The target was the UBX domain-containing protein from Mesangiospermae, with the sequence: MQKASVLIRFPTGERKERRFNSSTTITSLYDYVDSLDCLKAEKYSLVSNFPRVTYGPEKHSQTLEEAGLHPQASLFIEIEQ

The starting antibody Fv, numbered sequentially along its heavy (H:) and light (L:) chains, was: VH: EVQLVESGGGLVQPGKSLKLSCEASGFTFSKTDMHWVRQAPGRGLESVAYINYQGSTIKYADAVKGRFTVSRDNAKNLLFLQMNILKSEDTAMYYCARDAQYGYYWGQGTMVTVSS VL: DIQMTQSPSSLPASLGDRVTINCQASQDLMGLLNWYQQKPGKAPKLLIYYTYSLEDGVPSRFSGSGSGRDSSFTISSLESEDIGSYYCQQDVSSLWTFGPGTKLEIK

Predicted complex (target, then binder):
């Protein structure tokens, strides 16, 4: 069973790490961030760099493995304005 | 094209103050965390300060806590380092650098010399 | 804070040599380890980001490897233009930490 360690960087500068099965989907990352309730219902996107990818709704069904977010990934939260 | 241009360096006496500026262009500065990193002559790289892109979280190296203040003006694409109570060991080239949100990038630096 | 060590501190080598520099951290870096080259009088130049990835325009003779706390940087065949200092850097924490550097010199 493959794991992915995902470091999520918040607009506040906080960093939170969580491990996921690589077979789970991008939706699971959004569910995790939403469960923290630290963005207060603001609209946001998860974004990777190198290259820059915004994980919009059209990508939510991708697995972490398919998205290249394993075995390790760093993602940024961008608040939509 | 991406640019980070530091300014404000110079020769200053111990105990005095100096304010550095870094002007950013070519990327979304207001969504990019920023760093000040210094290098004393003949020495290695040392982090000085970090500021998140909202300006709400700031971290300092122990050697500069209480003496240096980092700030940013996102409307003007400017990063600042206010350096108070300067010591000879603060003599270094000071670089501004952007974090990974838009890829790492470093300015060319501004030299600060603290000498009697 | 994340402490970084680097070995060797000084590395004399001959042109054409395979050169390896090691970096160790006090904790798991989750692959967020970068390598910089610095020429005298110049700003640091990014060569490798996230342990393995070559920055655009960097020659393929440069490579990185590692996992967890341990990372390595390799030049497959040393060229004269590769002389300079090399630093590893972690980006796990907000305040960056650098290795103490390795000075690469021609014998």
């Amino acid at each position: 069973m493959q794991k992915a360690s995902v470091l999520i960087r918040f607009p506040t500068g906080e960093r939170k790490e969580r491990r996921f099965n690589s077979s789970t989907t991008i939706t699971s990352l959004y569910d995790y961030v939403d469960s923290l309730d630290c963005l207060k219902a603001e609209k946001y996107s998860l974004v990777s760099n190198f290259p820059r990818v915004t994980y919009g709704p059209e990508k939510h069904s991708q697995t972490l493995e398919e998205a290249g977010l394993h075995p390790q990934a760093s993602l940024f939260i961008e608040i939509e304005q | 094209e991406v640019q980070l241009v530091e300014s404000g360096g110079g020769l200053v006496q111990p105990g005095k103050s100096l304010k550095l500026s870094c002007e950013a262009s070519g990327f979304t500065f207001s969504k990019t965390d920023m760093h000040w990193v210094r290098q004393a002559p003949g020495r290695g790289l040392e982090s000085v300060a970090y500021i998140n892109y909202q300006g709400s979280t700031i971290k300092y190296a122990d050697a500069v806590k209480g003496r240096f203040t980092v700030s940013r003006d996102n409307a003007k694409n400017l990063l600042f380092l206010q350096m108070n109570i300067l010591k000879s060991e603060d003599t270094a080239m000071y670089y501004c650098a952007r974090d990974a949100q838009y890829g790492y990038y470093w300015g060319q630096g501004t030299m600060v010399t603290v000498s009697s | 804070d994340i402490q970084m060590t680097q070995s060797p501190s000084s590395l004399p080598a001959s042109l054409g040599d395979r050169v390896t520099i090691n970096c160790q951290a006090s904790q798991d870096l989750m692959g967020l380890l970068n390598w910089y080259q610095q020429k005298p009088g110049k700003a640091p130049k990014l060569l490798i980001y996230y342990t393995y990835s070559l920055e655009d325009g960097v020659p393929s003779r440069f490579s990185g490897s590692g996992s967890g706390r341990d990372s390595s940087f390799t030049i497959s065949s040393l060229e004269s233009e590769d002389i300079g200092s090399y630093y590893c850097q972690q980006d796990v924490s907000s305040l960056w930490t650098f290795g103490p550097g390795t000075k690469l010199e021609i014998k």

Every structure and binding outcome described here was computed rather than measured.

## Round 1: L:Y49F

The substitution L:Y49F removed the hydroxyl from a framework tyrosine that rested against target F50. For this variant, the predicted strength of binding held steady. Phenylalanine kept the same contact, suggesting that the hydroxyl contributed little. The starting design remained the parent sequence, the best so far and the basis for the next round.

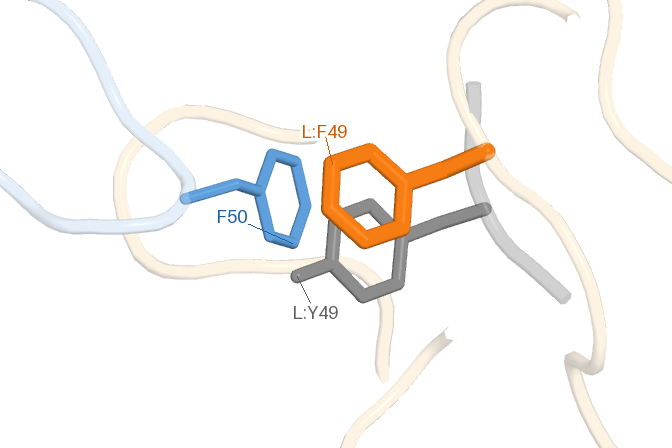
L:Y49F beside target F50, with the old side chain in gray, the new one in orange and the target in blue. Here and below, any dashes link polar atoms that lie close in one sampled model; the discussion ignores those that don't recur across predictions.

## Round 2: L:Y49D

L:Y49D replaced the same ring beside target F50 with a short, acidic side chain. Relative to the parent sequence, it did not appreciably alter the predicted association and was not kept. Aspartate only grazed target F50, so a ring appeared dispensable here. Elsewhere, L:D91 gained a backbone hydrogen bond to target R9, while H:D33 lost its salt bridge to that arginine, and H:Q54 and L:Y50 lost hydrogen bonds to target T12 and N49, respectively.

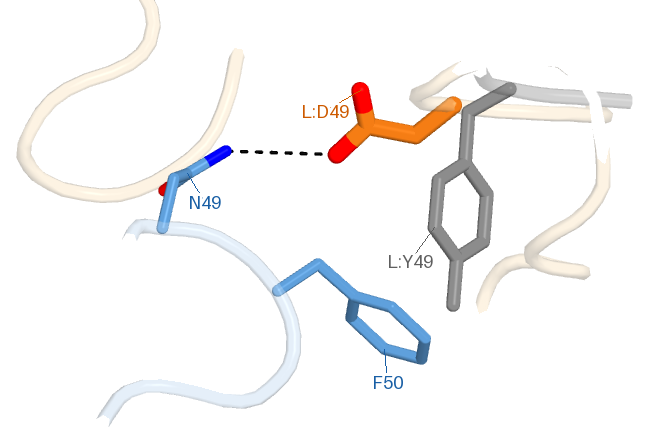
L:Y49D near target N49 and F50.

## Round 3: H:Y50S

H:Y50S shortened a CDR-H2 residue that only brushed target G13. The modelled effect on binding was neutral, and the parent sequence stood. Serine made no lasting target contact, and other contacts were both gained and lost. The tyrosine was probably too peripheral to matter much.

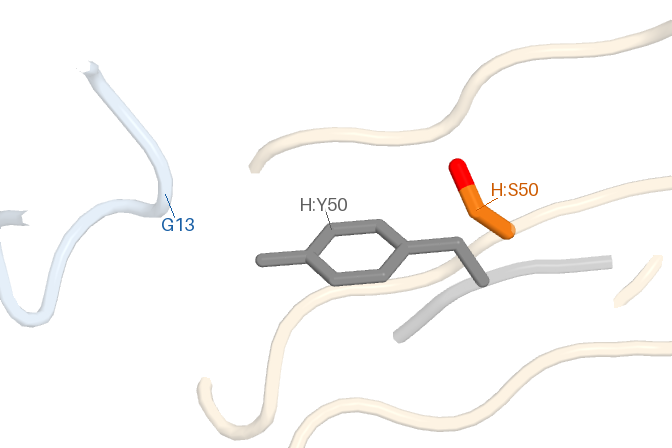
H:Y50S near target G13.

## Round 4: H:Q101Y

H:Q101Y put an aromatic ring in place of a CDR-H3 glutamine lying against target F76. In this variant, predicted recognition of the target improved, and it became the parent sequence.

Tyrosine kept the contact with target F76, hydrogen-bonded to target E78 and used its backbone to bond to target R52. A ring tipped with a hydroxyl plausibly suited this patch, where an aromatic residue lay beside an acidic one. The gain came despite losing the salt bridge from H:D33 to target R9 and the hydrogen bond from H:Q54 to target T12.

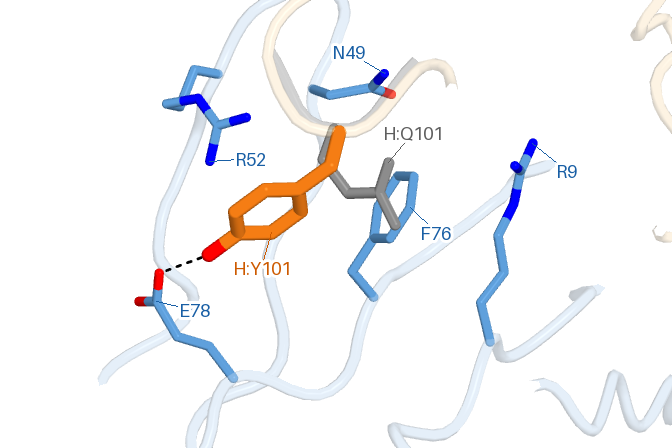
H:Q101Y among target R52, F76 and E78.

## Round 5: L:M30I

L:M30I exchanged a flexible CDR-L1 methionine, in contact with target S5, L7 and E17, for a branched residue. The computed strength of binding stayed about the same, and the substitution was not adopted in this round. Isoleucine met the same partners, suggesting that either hydrophobic shape could cover this surface.

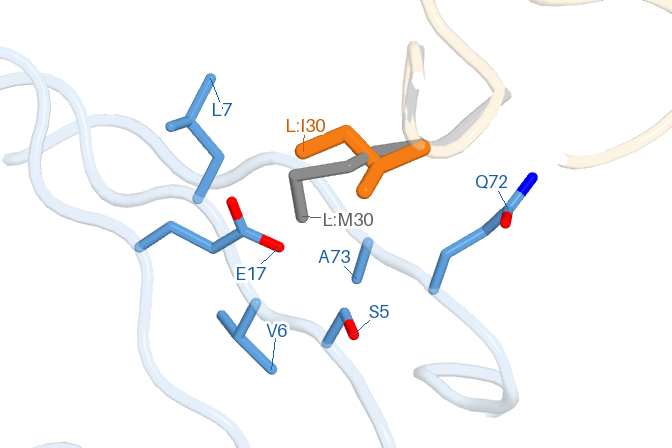
L:M30I facing target S5, L7 and E17.

## Round 6: L:Y50F

L:Y50F took the hydroxyl from a CDR-L2 tyrosine that hydrogen-bonded to target N49 and leaned on target F50. Relative to the parent sequence, it weakened the predicted association and was dropped.

The ring still met target F50, but the hydrogen bond was gone. This pointed to a useful role for the hydroxyl, although that particular bond may not be the whole explanation: it had also disappeared in rounds 2 and 3 without a net penalty.

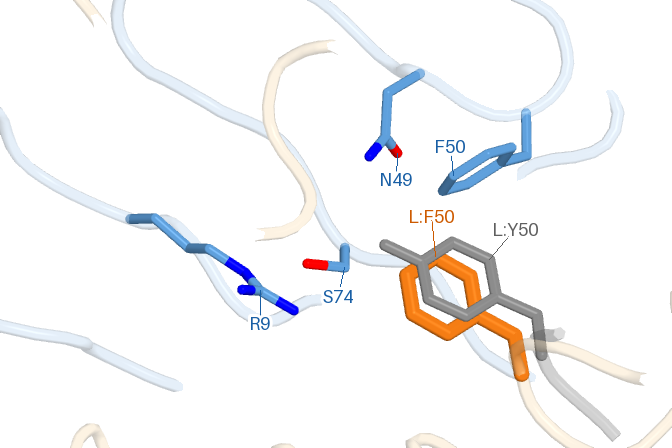
L:Y50F among target R9, N49, F50 and S74.

## Round 7: H:T57E, H:Y101Q and L:S93P

H:T57E changed a threonine bonded to the backbone of target T12, H:Y101Q reverted the tyrosine engaging target R52, F76 and E78, and L:S93P replaced a serine skimming target R15. The combination was predicted to be unfavorable and was set aside.

H:E57 touched target T12 without the hydrogen bond, H:N52 lost its hold on that residue, and L:P93 remained marginal. H:Q101 lacked the bond to target E78, which instead paired with H:K31, a lysine now also close to the like charge of target R52. Given round 4, the reversion probably contributed, though its share was not isolated.

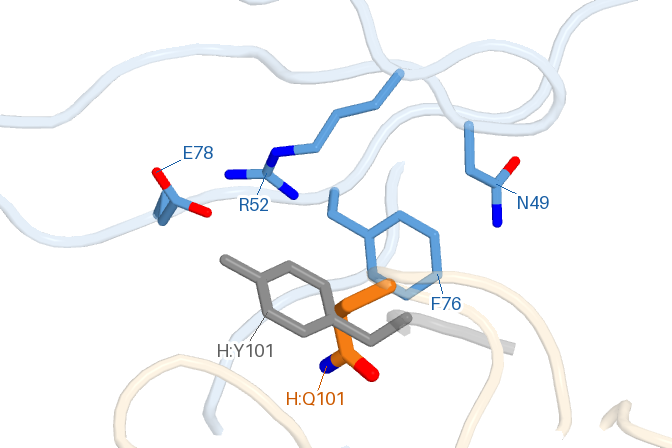
H:Y101Q with target N49, R52, F76 and E78.

## Round 8: L:M30I, L:L32M and L:S94Q

L:M30I returned at the patch formed by target S5, L7 and E17. It was joined by L:L32M, at a leucine touching target S74, and L:S94Q, at a serine bonded to the backbone of target G13. Modelled recognition improved over the parent sequence, and all three were carried forward.

L:I30 kept its partners, L:M32 reached target L7 as well as S74, and L:Q94 added packing against target G13 while preserving the hydrogen bond. L:Y50 also settled against target S74. Since L:M30I alone had been neutral, the longer reach of the other two side chains was a plausible cause, but neither could be credited individually.

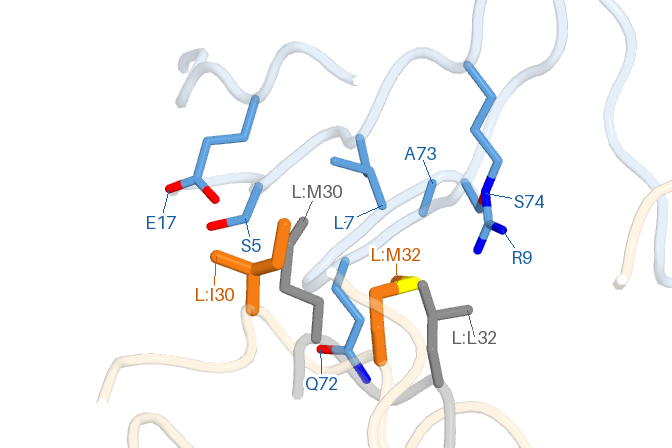
L:M30I and L:L32M opposite target S5, L7, E17 and S74.

## Round 9: H:D99E, L:Y49R and L:D91H

H:D99E and L:D91H altered aspartates that each formed salt bridges with target R9 and R15, with L:D91 also bonding to both through its backbone. L:Y49R placed a positive charge at the contact with target F50. For this variant, the predicted strength of binding fell sharply, and the parent sequence was retained.

No reliable bound arrangement emerged, so there were no new contacts to interpret. On chemical grounds, removing an acid and adding a base would be expected to suit an arginine-bearing surface poorly. L:D91H was a reasonable suspect, but it was never tested alone.

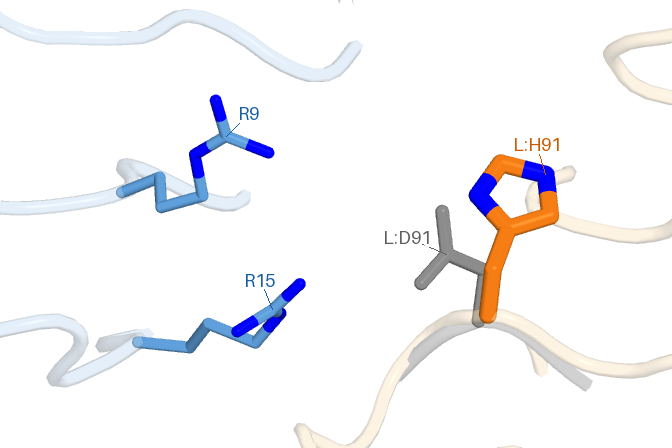
L:D91H with target R9 and R15.

## Round 10: H:D99T, L:Y49A and L:S93L

H:D99T removed the heavy-chain acid paired with target R9 and R15, L:Y49A trimmed the ring beside target F50, and L:S93L enlarged a residue whose backbone bonded to target R15. Relative to the parent sequence, the set strengthened the predicted association and was adopted.

H:T99 made only glancing contact with target R9 and F76, L:A49 still met target F50, and L:L93 kept the backbone bond. In CDR-H2, H:Q54 and H:S56 gained hydrogen bonds to the backbone of target T12, and H:N52 closed against target G13. Better seating of that loop may have helped, though no single substitution could claim it. The salt bridges of H:D99 were evidently expendable in this setting, where L:D91 still engaged both arginines.

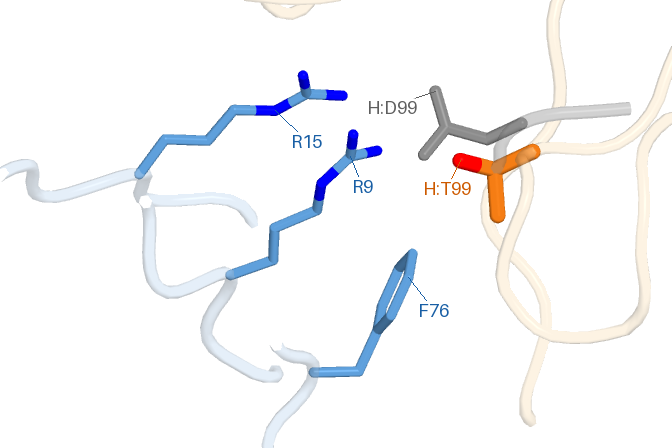
H:D99T near target R9, R15 and F76.

## Round 11: L:I30N, L:Y50N and L:L93N

L:I30N changed the residue covering target L7 and E17. L:Y50N replaced a tyrosine that now bonded to target R9 and lay against target F50 and S74, while L:L93N altered a backbone partner of target R15. The computed effect was strongly unfavorable, and none was kept.

L:N30 traded its packing for a hydrogen bond to target S5, L:N50 scarcely reached target N49 and F50, and L:N93 preserved the backbone bond. H:Q54 and H:S56 also let go of target T12. Small polar amides probably could not replace the nonpolar surface of the isoleucine and tyrosine.

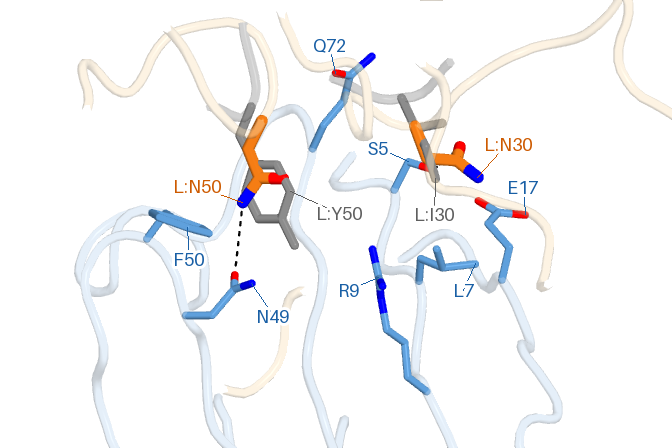
L:I30N and L:Y50N with target S5, L7, R9, E17, N49 and F50.

## Round 12: L:Y52F

L:Y52F modified a CDR-L2 tyrosine that had no persistent target contact. Predicted recognition was about equal to that of the parent sequence, which stayed in place. Phenylalanine merely brushed target Q72, consistent with a position on the rim of the interface.

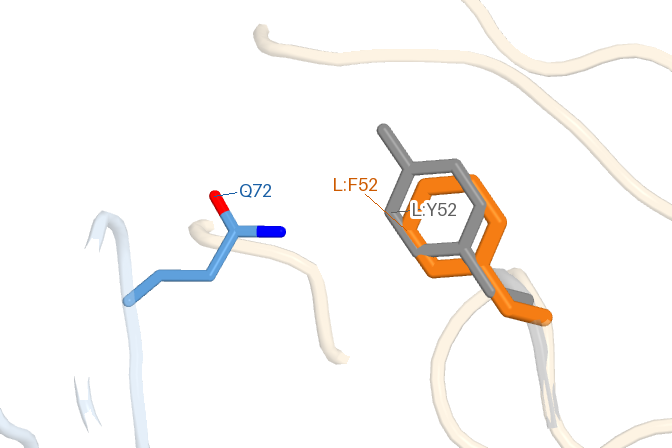
L:Y52F near target Q72.

## Round 13: H:Y104F, L:S53T and L:Q94H

H:Y104F altered a ring resting on target F50, L:S53T changed a serine grazing that same residue, and L:Q94H replaced the glutamine bonded to the backbone of target G13. For this variant, the modelled strength of binding dropped steeply, and it was discarded.

Neither H:F104 nor L:T53 held a stable contact, and L:H94 lay against target R15 instead of bonding to G13. The grip of CDR-H2 on target T12 loosened too. Modest chemical changes thus appeared to disturb separate parts of the interface at once, leaving their individual costs unknown.

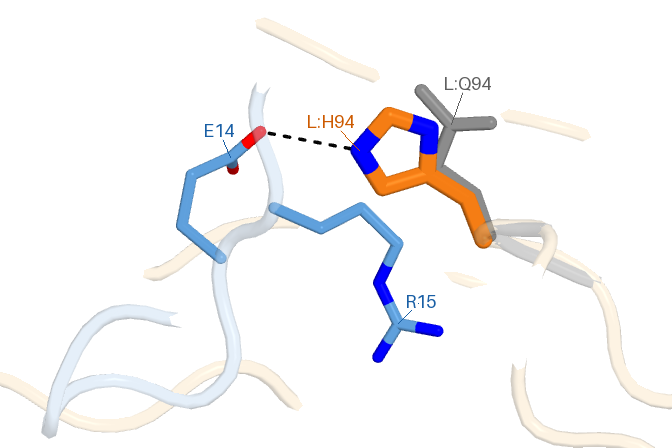
L:Q94H near target E14 and R15, with the parent superimposed on the variant's pose.

## Round 14: H:G103D, L:Y50F and L:E55R

H:G103D and L:E55R changed residues at the fringe of target F50, the glycine also skirting target N49. L:Y50F removed the hydroxyl from the tyrosine bonded to target R9. Relative to the parent sequence, the combination weakened the predicted association and was not retained.

Both H:D103 and L:R55 pressed against target F50, while L:F50 kept its packing but lost the hydrogen bond. That echoed round 6, although placing charged groups against a nonpolar ring may also have carried a cost.

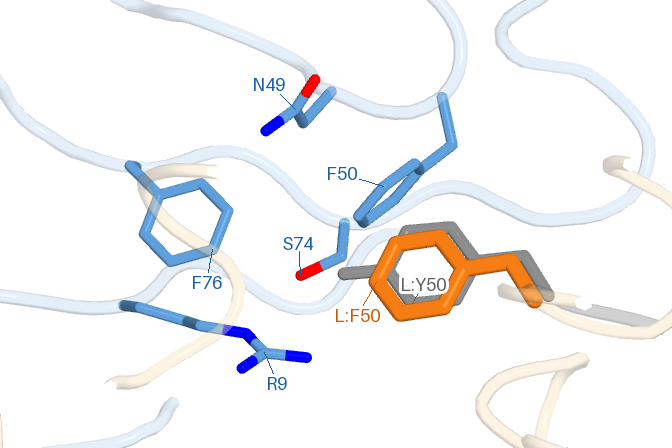
L:Y50F surrounded by target R9, F50 and S74.

## Round 15: L:M32F

L:M32F introduced a rigid ring where methionine lay against target A73 and S74. The prediction for binding was markedly unfavorable, so methionine stayed.

Phenylalanine kept those partners and added target L7 and Q72. However, L:I30 lost its packing with target L7, H:Y101 its packing with target E78, and H:S56 its bond to target T12. The bulky ring may have shifted the binder in a way that leucine and methionine did not. A side chain could evidently touch more of the target while worsening the overall fit.

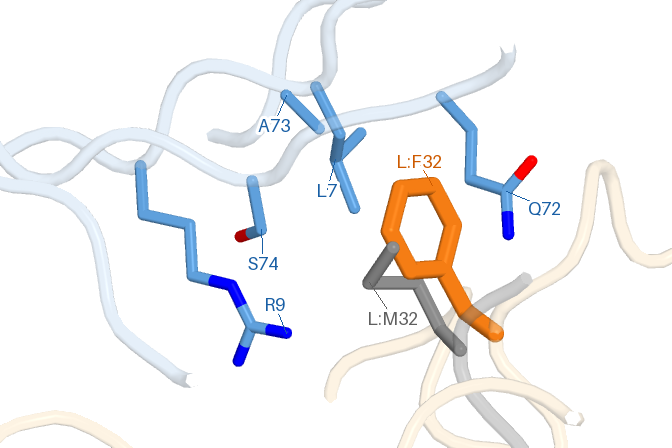
L:M32F against target L7, Q72, A73 and S74.

## Round 16: L:G31Y, L:A49P and L:Y50F

L:G31Y enlarged a glycine in faint contact with target Q72, and L:A49P replaced the alanine against target F50. L:Y50F again changed the tyrosine engaging target R9, F50 and S74. In this variant, computed recognition was poorer than in the parent sequence, which was kept.

L:Y31 lay against target P71 and Q72 and bonded to the latter through its backbone, while L:P49 still met target F50. L:F50 touched target F50 and A73 but made no bond to R9. The missing hydroxyl was again a likely contributor, though removing a glycine and adding a proline could also have strained the backbone.

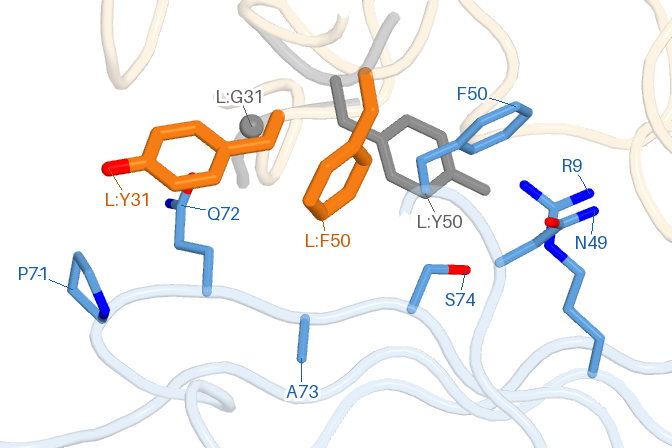
L:Y50F and L:G31Y with target R9, F50, P71, Q72 and A73.

## Round 17: H:Y102F

H:Y102F removed the hydroxyl from a CDR-H3 tyrosine that lightly touched target N49 and R52. The predicted strength of binding was essentially unchanged, and the substitution was not taken up. Phenylalanine made the same slight contacts, suggesting that this hydroxyl, unlike that of L:Y50, had no important partner.

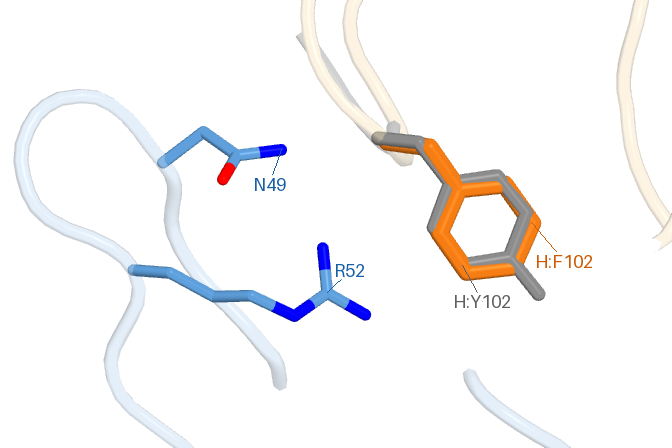
H:Y102F near target N49 and R52.

## Round 18: H:T57N, L:Y52E and L:V92P

H:T57N replaced a threonine bonded to the backbone of target T12, and L:Y52E added charge at a position without a regular partner. L:V92P changed a valine whose backbone bonded to target R15. Relative to the parent sequence, the set greatly weakened the predicted association and was rejected.

The binder adopted a different pose. L:P92 made a backbone bond to target Y32, H:N57 grazed target E14, and L:E52 skimmed target M1, K3 and N21. Proline restricts the backbone and lacks an amide hydrogen, so it may have disrupted the pairing of CDR-L3 with target R15, although the other substitutions could not be excluded.

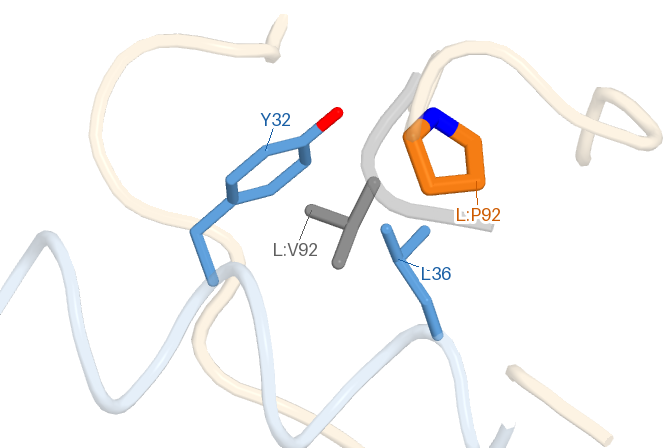
L:V92P near target Y32 and L36, with the parent superimposed on the variant's pose.

## What the predictions favored

The best design was the parent sequence established in round 10, which was predicted to bind far better than the starting Fv. It carried H:D99T, H:Q101Y, L:M30I, L:L32M, L:Y49A, L:S93L and L:S94Q.

Its sequence was: VH: EVQLVESGGGLVQPGKSLKLSCEASGFTFSKTDMHWVRQAPGRGLESVAYINYQGSTIKYADAVKGRFTVSRDNAKNLLFLQMNILKSEDTAMYYCARTAYYGYYWGQGTMVTVSS VL: DIQMTQSPSSLPASLGDRVTINCQASQDLIGMLNWYQQKPGKAPKLLIAYTYSLEDGVPSRFSGSGSGRDSSFTISSLESEDIGSYYCQQDVLQLWTFGPGTKLEIK

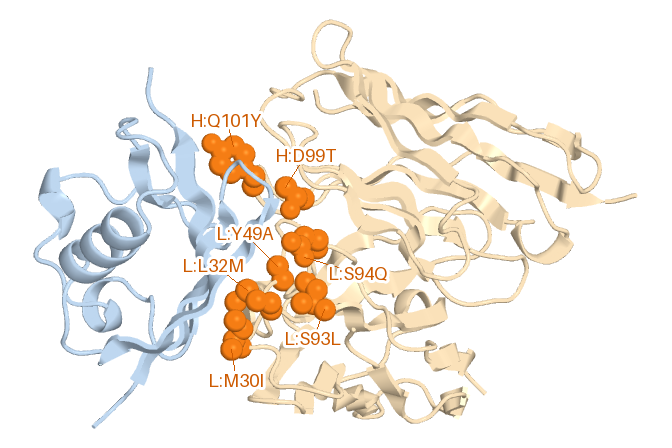
The final complex, with the target in pale blue, the binder in pale orange and the side chains that differ from the start as orange spheres.

The clearest preferences, each isolated by a single substitution, were for tyrosines that both packed and hydrogen-bonded: H:Y101 at target F76 and E78, and L:Y50 at target R9, F50 and S74. The predictions also favored nonaromatic hydrophobic residues in CDR-L1, with L:I30 over target L7 and E17, and L:M32 over target A73 and S74.

Contacts and combined substitutions gave less direct support for keeping the acid L:D91 against target R9 and R15, H:Y104 against target F50, and a hydrogen-bonding residue such as L:Q94 at target G13. The modelled interface also rested on backbone bonds from L:V92 and L:L93 to target R15, and on the polar residues H:N52, H:Q54, H:S56 and H:T57 gathered around the backbone of target T12. There was more latitude at L:49, and the single substitutions at H:50, H:102 and L:52 were tolerated.

The predictions argued directly against phenylalanine at L:32 or L:50. With less certainty about individual causes, they also disfavored asparagine at L:30 and L:50, histidine at L:91 or L:94, and proline at L:92.